# Reading a minibinder interface on a nucleotidyltransferase

The target is an adenylyltransferase/cytidyltransferase family protein from a Gracilibacteria bacterium, possibly just one domain of it.

Target sequence: MSSAEQTPTDAKNRSKNSPKKHFSHVMCFGTFDIFHPGHEYYLTEASRFADHMTIVIARDHRVFSGKGRDPVHTELLRRDIVERSFPDASVILGNESDIFAPIRDLHPDLLVFGYDQKVPESKIREIFPHIEIVRVGGYEVDKYKSSILRNEIKIQN

Starting binder, 63 residues: MEFRIEGDEVRVAFDSKRDLDAADDRLNVEAWSDPDGPYTILFIPDGDPADLIRRVEEIVAAQ

Predicted complex (target, then binder):
């Protein structure tokens, strides 16, 4: 069996998926509650851009509403789970009151966001004009968003 | 619905996804939000936080 058919080219995601240049430090953001293959895809694709990856975990205080859909796992557990899945990454808790603080403090040269994350891109470009921003494509989004529905069904059983 | 001003950010915890979606659709304000996460948006307004809060309250009240 030859490995020639497993070319690392982006045959499975061929639209505009060419890597630009190699970066030193990529930073990613998310809640990462109930870690699933969609999160893994996002972080794996992001890791390919840079020598080092920092993953910023949203703080409970910043996201908790008390009104539903709150994280099932605490921020410490969410961090620990992501660290286990990405042991070569630096996985940190976000800042309590300034979402941009990790960017200021750690000086990444690349930010990678998921396709459907709402992020303040214009504000980021204004504050950090030398940092590149890339989005990874939504891979099997309907299937993995359905994982929340499947968990709700399993809880009822 | 709850508001908190934190540095340059206004955190809004909505009572429902319907209210969150209405505010997100109607406001032209830079923000962080995780679409699969809790009903919370972290807005980063250019102007007075009190004006943003008033606009959010008006949008949600119209729902």
């Amino acid at each position: 069996m030859s490995s020639a058919e497993q070319t690392p080219t982006d045959a499975k995601n061929r639209s505009k998926n060419s890597p630009k240049k190699h970066f030193s430090h990529v930073m990613c953001f998310g809640t990462f509650d109930i870690f699933h293959p969609g999160h893994e895809y996002y972080l794996t694709e992001a890791s390919r851009f840079a020598d080092h990856m920092t993953i910023v975990i949203a703080r409970d205080h910043r996201v908790f509403s008390g009104k539903g859909r709150d994280p099932v796992h605490t921020e410490l557990l969410r961090r620990d789970i992501v660290e286990r899945s990405f042991p070569d990454a630096s996985v940190i808790l976000g800042n309590e009151s300034d979402i941009f603080a990790p960017i200021r403090d750690l000086h990444p040269d690349l930010l990678v966001f998921g396709y459907d994350q709402k992020v303040p891109e214009s504000k980021i470009r204004e504050i950090f004009p030398h940092i590149e921003i890339v989005r990874v494509g939504g891979y099997e989004v309907d299937k993995y968003k359905s994982s929340i529905l499947r968990n709700e069904i399993k809880i009822q059983n | 619905m709850e508001f908190r001003i934190e540095g340059d950010e206004v955190r809004v915890a909505f009572d429902s996804k319907r209210d969150l979606d209405a505010a997100d659709d109607r406001l032209n304000v830079e923000a962080w939000s995780d679409p699969d996460g809790p009903y919370t948006i972290l807005f980063i307004p250019d102007g007075d936080p009190a004006d943003l809060i008033r606009r959010v309250e008006e949008i949600v009240a119209a729902q």

The site includes target His61 to Arg69, a hydrophobic patch around Phe29, Ile99 and Phe100, and the stretch from Asp116 to Lys123. All structures and binding effects here come from computation, not experiment.

Each candidate makes two changes to the baseline, the best binder so far, so explanations are inferences about the pair.

## 1. Glu9 to Phe, Arg11 to Leu

Problem: Glu9 salt-bridges target Arg62 and contacts Ile99, but lies near the like-charged Asp98. Arg11 hydrogen-bonds to the target backbone at Arg62 and Phe64. What happens when both turn hydrophobic?

Solution: Predicted affinity is higher, and this becomes the baseline. Phe9 rests on target Ile99, and Leu11 on Arg62 and Phe64. Nonpolar packing and relief of charge repulsion probably outweigh the lost bonds.

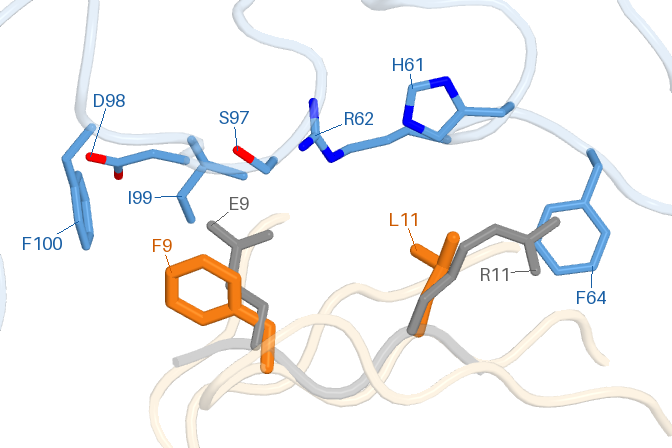
Glu9 to Phe and Arg11 to Leu near target Arg62, Phe64 and Ile99, with old side chains gray, new ones orange and target residues blue. Here and below, any dashes link polar atoms that lie close in one sampled model; the discussion ignores those that don't recur across predictions.

## 2. Glu30 to Gln, Ala31 to Met

Problem: Glu30 hydrogen-bonds to the target backbone from Glu121 to Lys123, and Ala31 touches Lys118. How do an amide and a longer neighbor fare?

Solution: Computed binding goes down sharply, with no reliable placement. Glu30 probably caps the start of a target helix, where exposed NH groups favor negative charge.

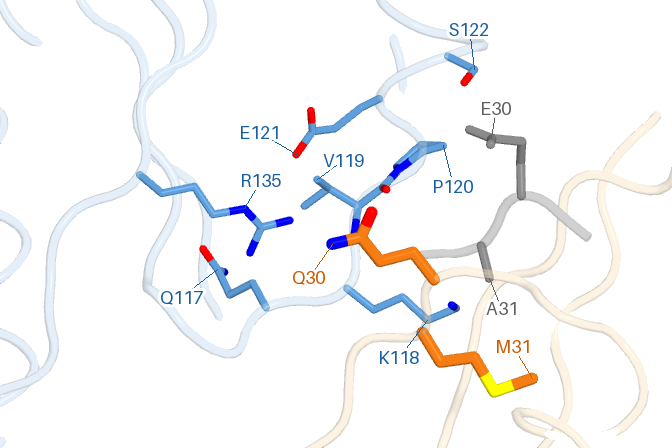
Glu30 to Gln and Ala31 to Met, overlaid on the earlier pose by target Lys118 to Ser122.

## 3. Phe9 to Val, Ile44 to Met

Problem: Phe9 contacts target Ile99, while Ile44 meets Phe100 and Pro120. Are hydrophobic side chains interchangeable here?

Solution: The candidate scores far below the baseline. Met44 keeps those partners and adds Lys123, but Val9 only grazes target Arg62, apparently too short to cover Ile99.

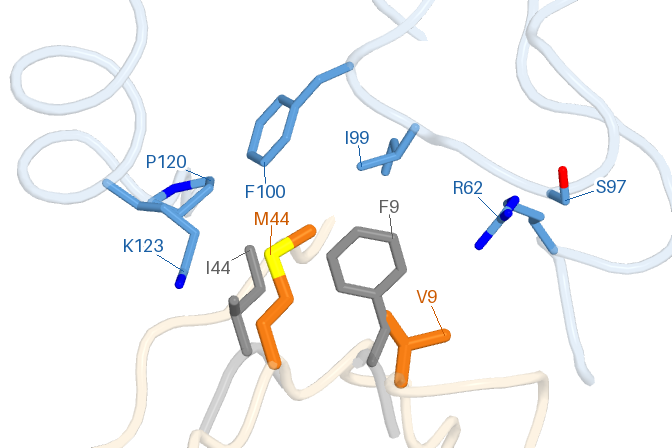
Ile44 to Met and Phe9 to Val near target Ile99, Phe100 and Pro120.

## 4. Phe9 to Lys, Asp36 to Pro

Problem: Phe9 covers target Ile99, and Asp36 hydrogen-bonds to target His36 and Ser146. What do a positive charge and a rigid ring do?

Solution: Predicted affinity is much lower, and the binding position is uncertain. Lysine may suit the nonpolar patch poorly, and proline cannot reproduce aspartate's bonds.

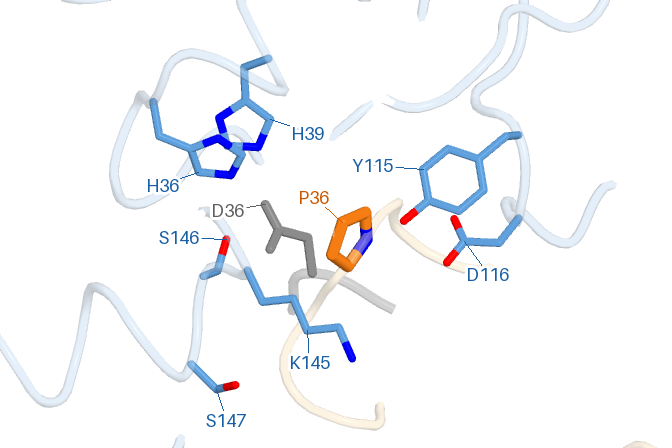
Asp36 to Pro near target His36 and Ser146.

## 5. Asp36 to Ser, Leu42 to Ala

Problem: Asp36 bonds to target His36 and Ser146, and Leu42 leans on Ile99. What if both shrink?

Solution: Computed binding goes down steeply. Ser36 bonds to target His39 and, through its backbone, Ser146, but Ala42 has no lasting contact. Uncovering Ile99 is a plausible cost.

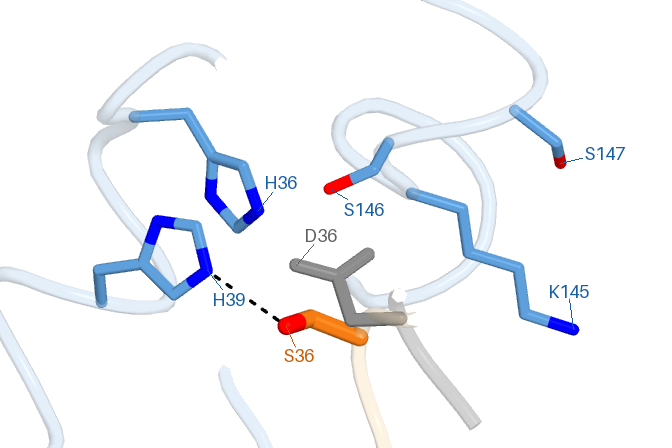
Asp36 to Ser near target His36, His39 and Ser146.

## 6. Trp32 to Asn, Gly37 to Asp

Problem: Trp32 nestles among target Phe29, Ile99, Phe100, Val119 and Pro120, while Gly37's backbone bonds to Arg69. How do polar replacements compare?

Solution: They score far below the baseline, without a trustworthy pose. Asparagine probably leaves the hydrophobic pocket unfilled.

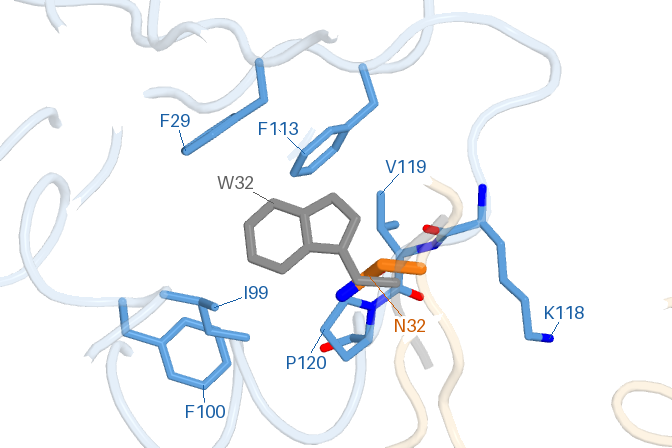
Trp32 to Asn, overlaid on the earlier pose among target Phe29, Ile99, Phe100 and Val119.

## 7. Asp24 to Pro, Glu30 to Asp

Problem: Asp24, in a helix, salt-bridges target Lys118, and Glu30 bonds to the backbone from Glu121 to Lys123. What follows from a proline and a shorter acid?

Solution: Predicted affinity is lower. Pro24 touches Lys118 without the salt bridge. Asp30 still bonds to Ser122 but loses the backbone bonds, suggesting that reach matters alongside charge.

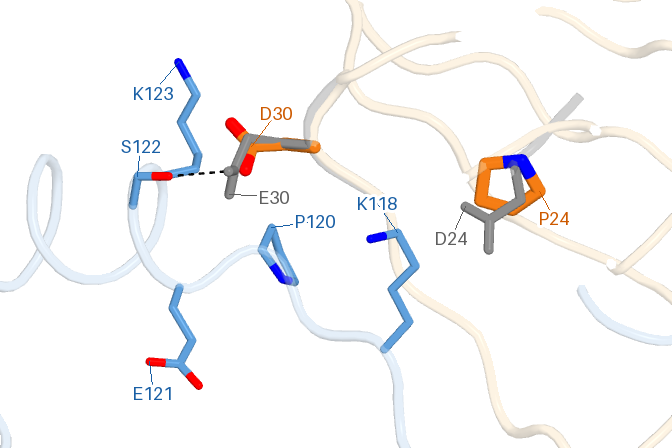
Glu30 to Asp and Asp24 to Pro near target Lys118 and Glu121 to Lys123.

## 8. Leu11 to Phe, Asp15 to Leu

Problem: Leu11 lies against target Arg62 and Phe64, and Asp15 against Lys67. What does more hydrophobic bulk bring?

Solution: Computed binding goes down. Phe11 keeps only Arg62, and Leu15 touches Lys67 without complementing its charge. Either may contribute.

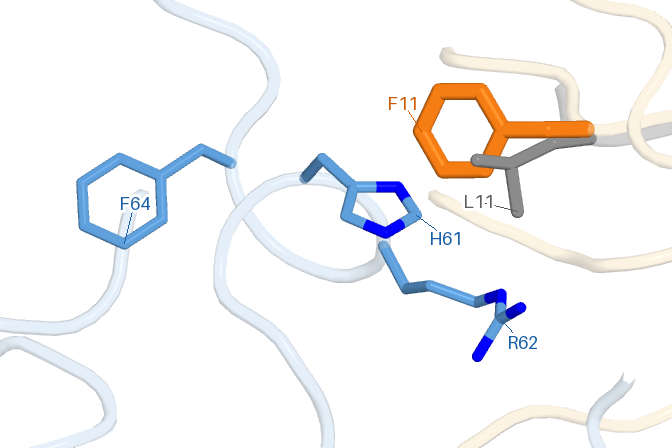
Leu11 to Phe near target His61, Arg62 and Phe64.

## 9. Trp32 to Leu, Ile44 to Trp

Problem: Trp32 and Ile44 both contact target Phe100 and Pro120. Can the large ring move between them?

Solution: Predicted affinity is far lower, and no dependable complex emerges. Leu32 may underfill the pocket while Trp44 crowds its rim.

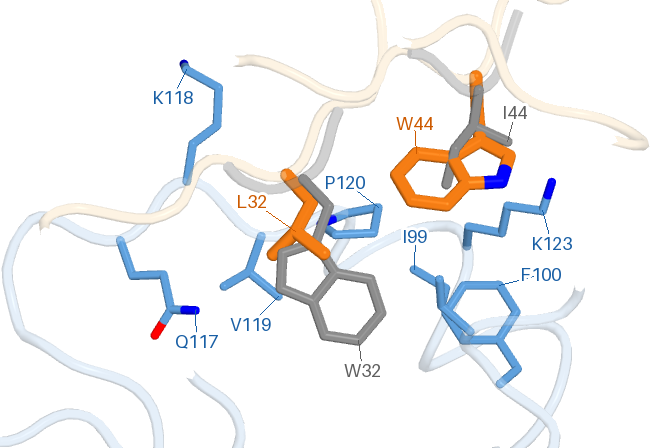
Trp32 to Leu and Ile44 to Trp near target Ile99, Phe100 and Pro120.

## 10. Asp36 to Ala, Tyr39 to Glu

Problem: Asp36 bonds to target His36 and Ser146, and Tyr39 lies against Arg69. What happens when the acid moves along the loop?

Solution: The candidate scores far below the baseline, its placement unresolved. Any attraction to Arg69 apparently cannot replace the aromatic packing and aspartate's bonds.

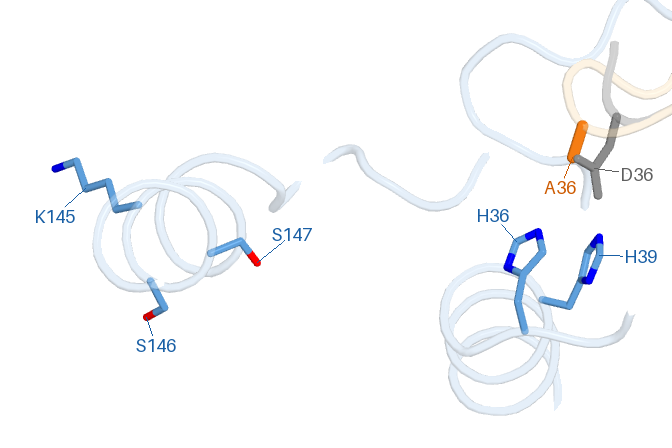
Asp36 to Ala near target His36, His39 and Ser146.

## 11. Ala31 to Phe, Pro35 to Tyr

Problem: Ala31 touches target Lys118, and Pro35 meets Asp116 and Gln117. How are two aromatic rings received?

Solution: Computed binding goes down sharply. The binder shifts, with Phe31 on Lys118 and Tyr35 now against target His39 and Gly114. Glu30 loses its bond to target Glu121, so the bulk may disturb neighboring contacts.

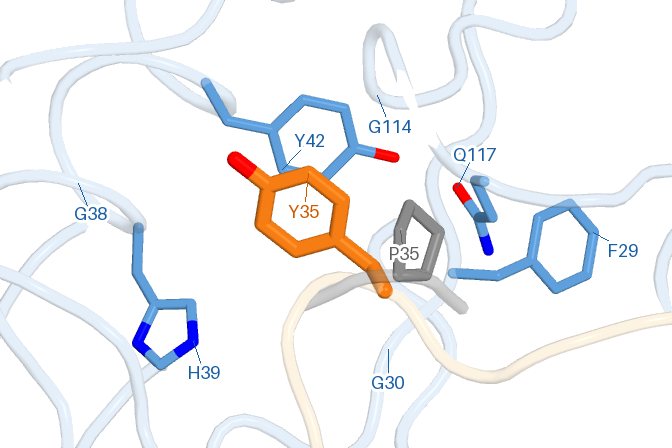
Pro35 to Tyr near target His39, Gly114 and Gln117, with the old binder overlaid on the new pose.

## 12. Ala31 to Gly, Asp36 to Ala

Problem: Ala31 contacts target Lys118, and Asp36 bonds to His36 and Ser146. What does trimming both do?

Solution: Predicted affinity is lower, and the binder moves. Gly31 pairs with target Val119's backbone, while Ala36 touches Gly38 and His39 and keeps a backbone bond to His36. Trp32 loses target Phe100, and Glu6 its salt bridge to Arg62, possibly explaining the decline.

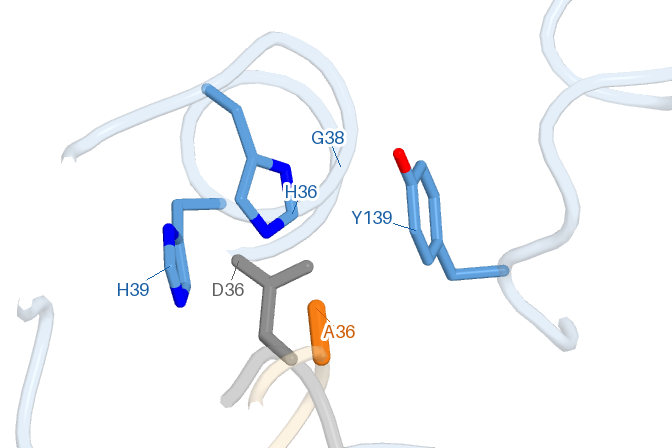
Asp36 to Ala near target His36, Gly38 and His39, with the old binder overlaid on the new pose.

## 13. Gly37 to Ala, Arg55 to Gln

Problem: Gly37's backbone bonds to target Arg69, while Arg55 has no persistent target contact. What do an added methyl and a removed charge do?

Solution: Computed binding goes up, giving a new baseline. Ala37 meets target Val63, and Asp36 trades Ser146 for Thr31 and the Phe32 backbone. The methyl may settle the loop. Gln55 stays off the interface, so contacts cannot explain its role.

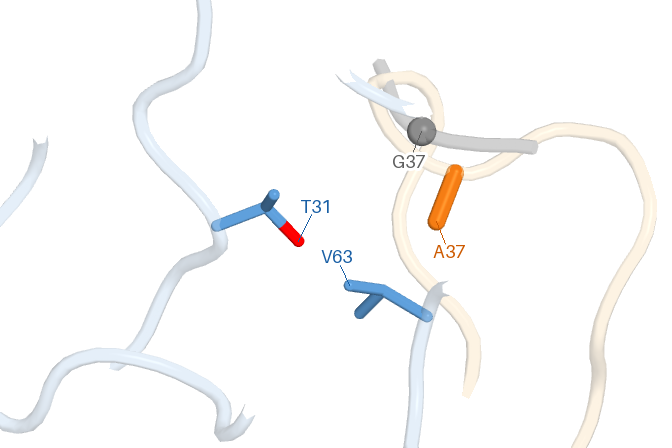
Gly37 to Ala near target Thr31 and Val63.

## 14. Glu30 to Arg, Ala37 to Glu

Problem: Glu30 bonds to the target backbone from Glu121 to Lys123, and Ala37 touches Val63. How do a charge reversal and a new acid fare?

Solution: They score far below the baseline, with no credible pose. Arginine should oppose the helix's positive end, and glutamate probably suits Val63 poorly.

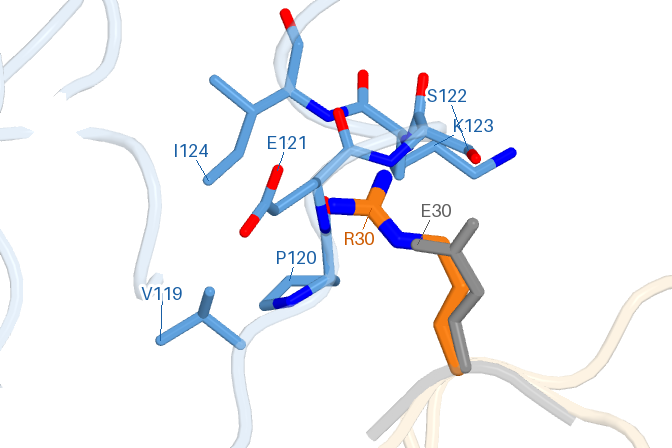
Glu30 to Arg, overlaid on the earlier pose by target Glu121 to Lys123.

## 15. Glu6 to Lys, Leu42 to Phe

Problem: Glu6 hydrogen-bonds to target His61, and Leu42 contacts Ile99. What comes of a base and a larger hydrophobe?

Solution: Predicted affinity is much lower. Lys6 leaves His61 for target Ser97, while Phe42 touches Ile99 and Arg62. The lost bond and positive charge near Arg62 may outweigh the added packing.

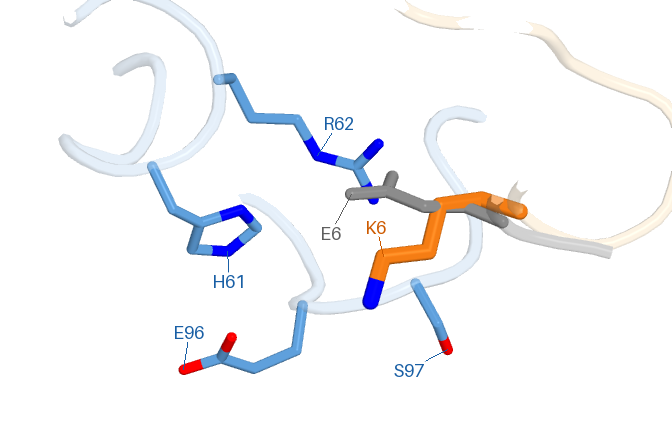
Glu6 to Lys near target His61, Arg62 and Ser97.

## 16. Glu30 to Gln, Pro38 to Lys

Problem: Glu30 bonds to target Glu121 through Lys123, and Pro38 merely brushes Arg69. How does glutamine fare with this partner?

Solution: Computed binding goes down steeply, leaving the pose in doubt. Both Gln30 candidates point toward a need for negative charge there, though Lys38 could also repel Arg69.

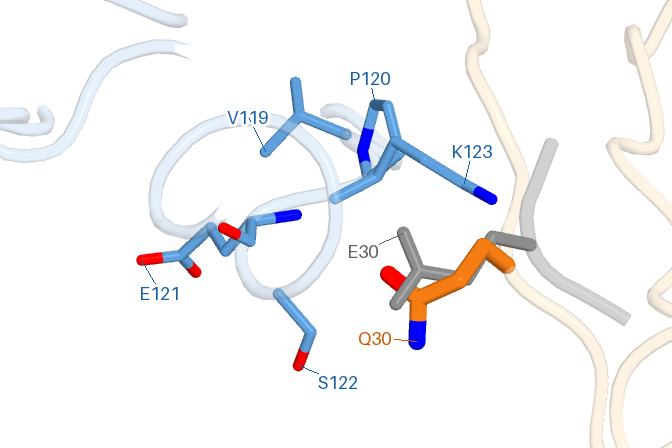
Glu30 to Gln near target Pro120 to Lys123.

## 17. Ser33 to Gln, Ile44 to Val

Problem: Ser33 pairs backbone to backbone with target Lys118, and Ile44 contacts Pro120 and Lys123. What if one grows and the other shrinks?

Solution: The candidate scores above the baseline and replaces it. Gln33 keeps the pairing and also lies against Lys118, Val44 retains both partners, and Ala31 gains a backbone bond to target Val119. Snugger strand pairing may be responsible.

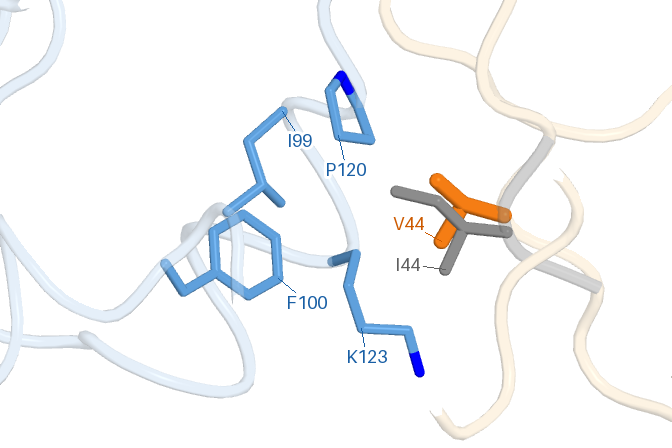
Ile44 to Val near target Phe100, Pro120 and Lys123.

## What the target wants

Candidate 17 is the best design, carrying Phe9, Leu11, Gln33, Ala37, Val44 and Gln55. Its predicted affinity is far higher than the start's, and its modelled interface is confident.

Final binder: MEFRIEGDFVLVAFDSKRDLDAADDRLNVEAWQDPDAPYTILFVPDGDPADLIRQVEEIVAAQ

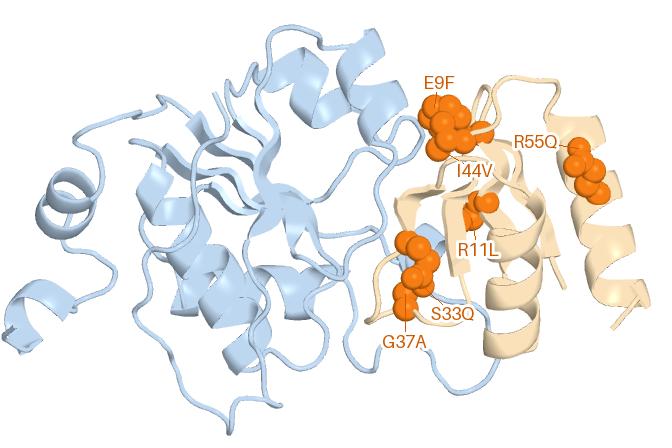
The final complex, with the target pale blue, the binder pale orange and side chains differing from the start as orange spheres.

The predictions favor Trp32 in the target's hydrophobic pocket, with Phe9 and Leu42 covering Ile99, Leu11 against Arg62 and a modest hydrophobe at binder position 44. Binder positions 31 and 33 pair with the target backbone at Val119 and Lys118, with alanine and glutamine favored, while Ala37 fits against Val63 and Tyr39 against Arg69.

Around that core, they favor acids: Glu30 at the start of the target helix, Glu6 by His61 and Arg62, Asp15 by Lys67, Asp24 by Lys118, and Asp36 bonding near Phe32 and His39. Although no change is tested alone, the predictions argue against shortening, neutralizing or reversing Glu30, shrinking Trp32 or Phe9, adding rings at binder positions 31 and 35 together, and putting charges against nonpolar target surface.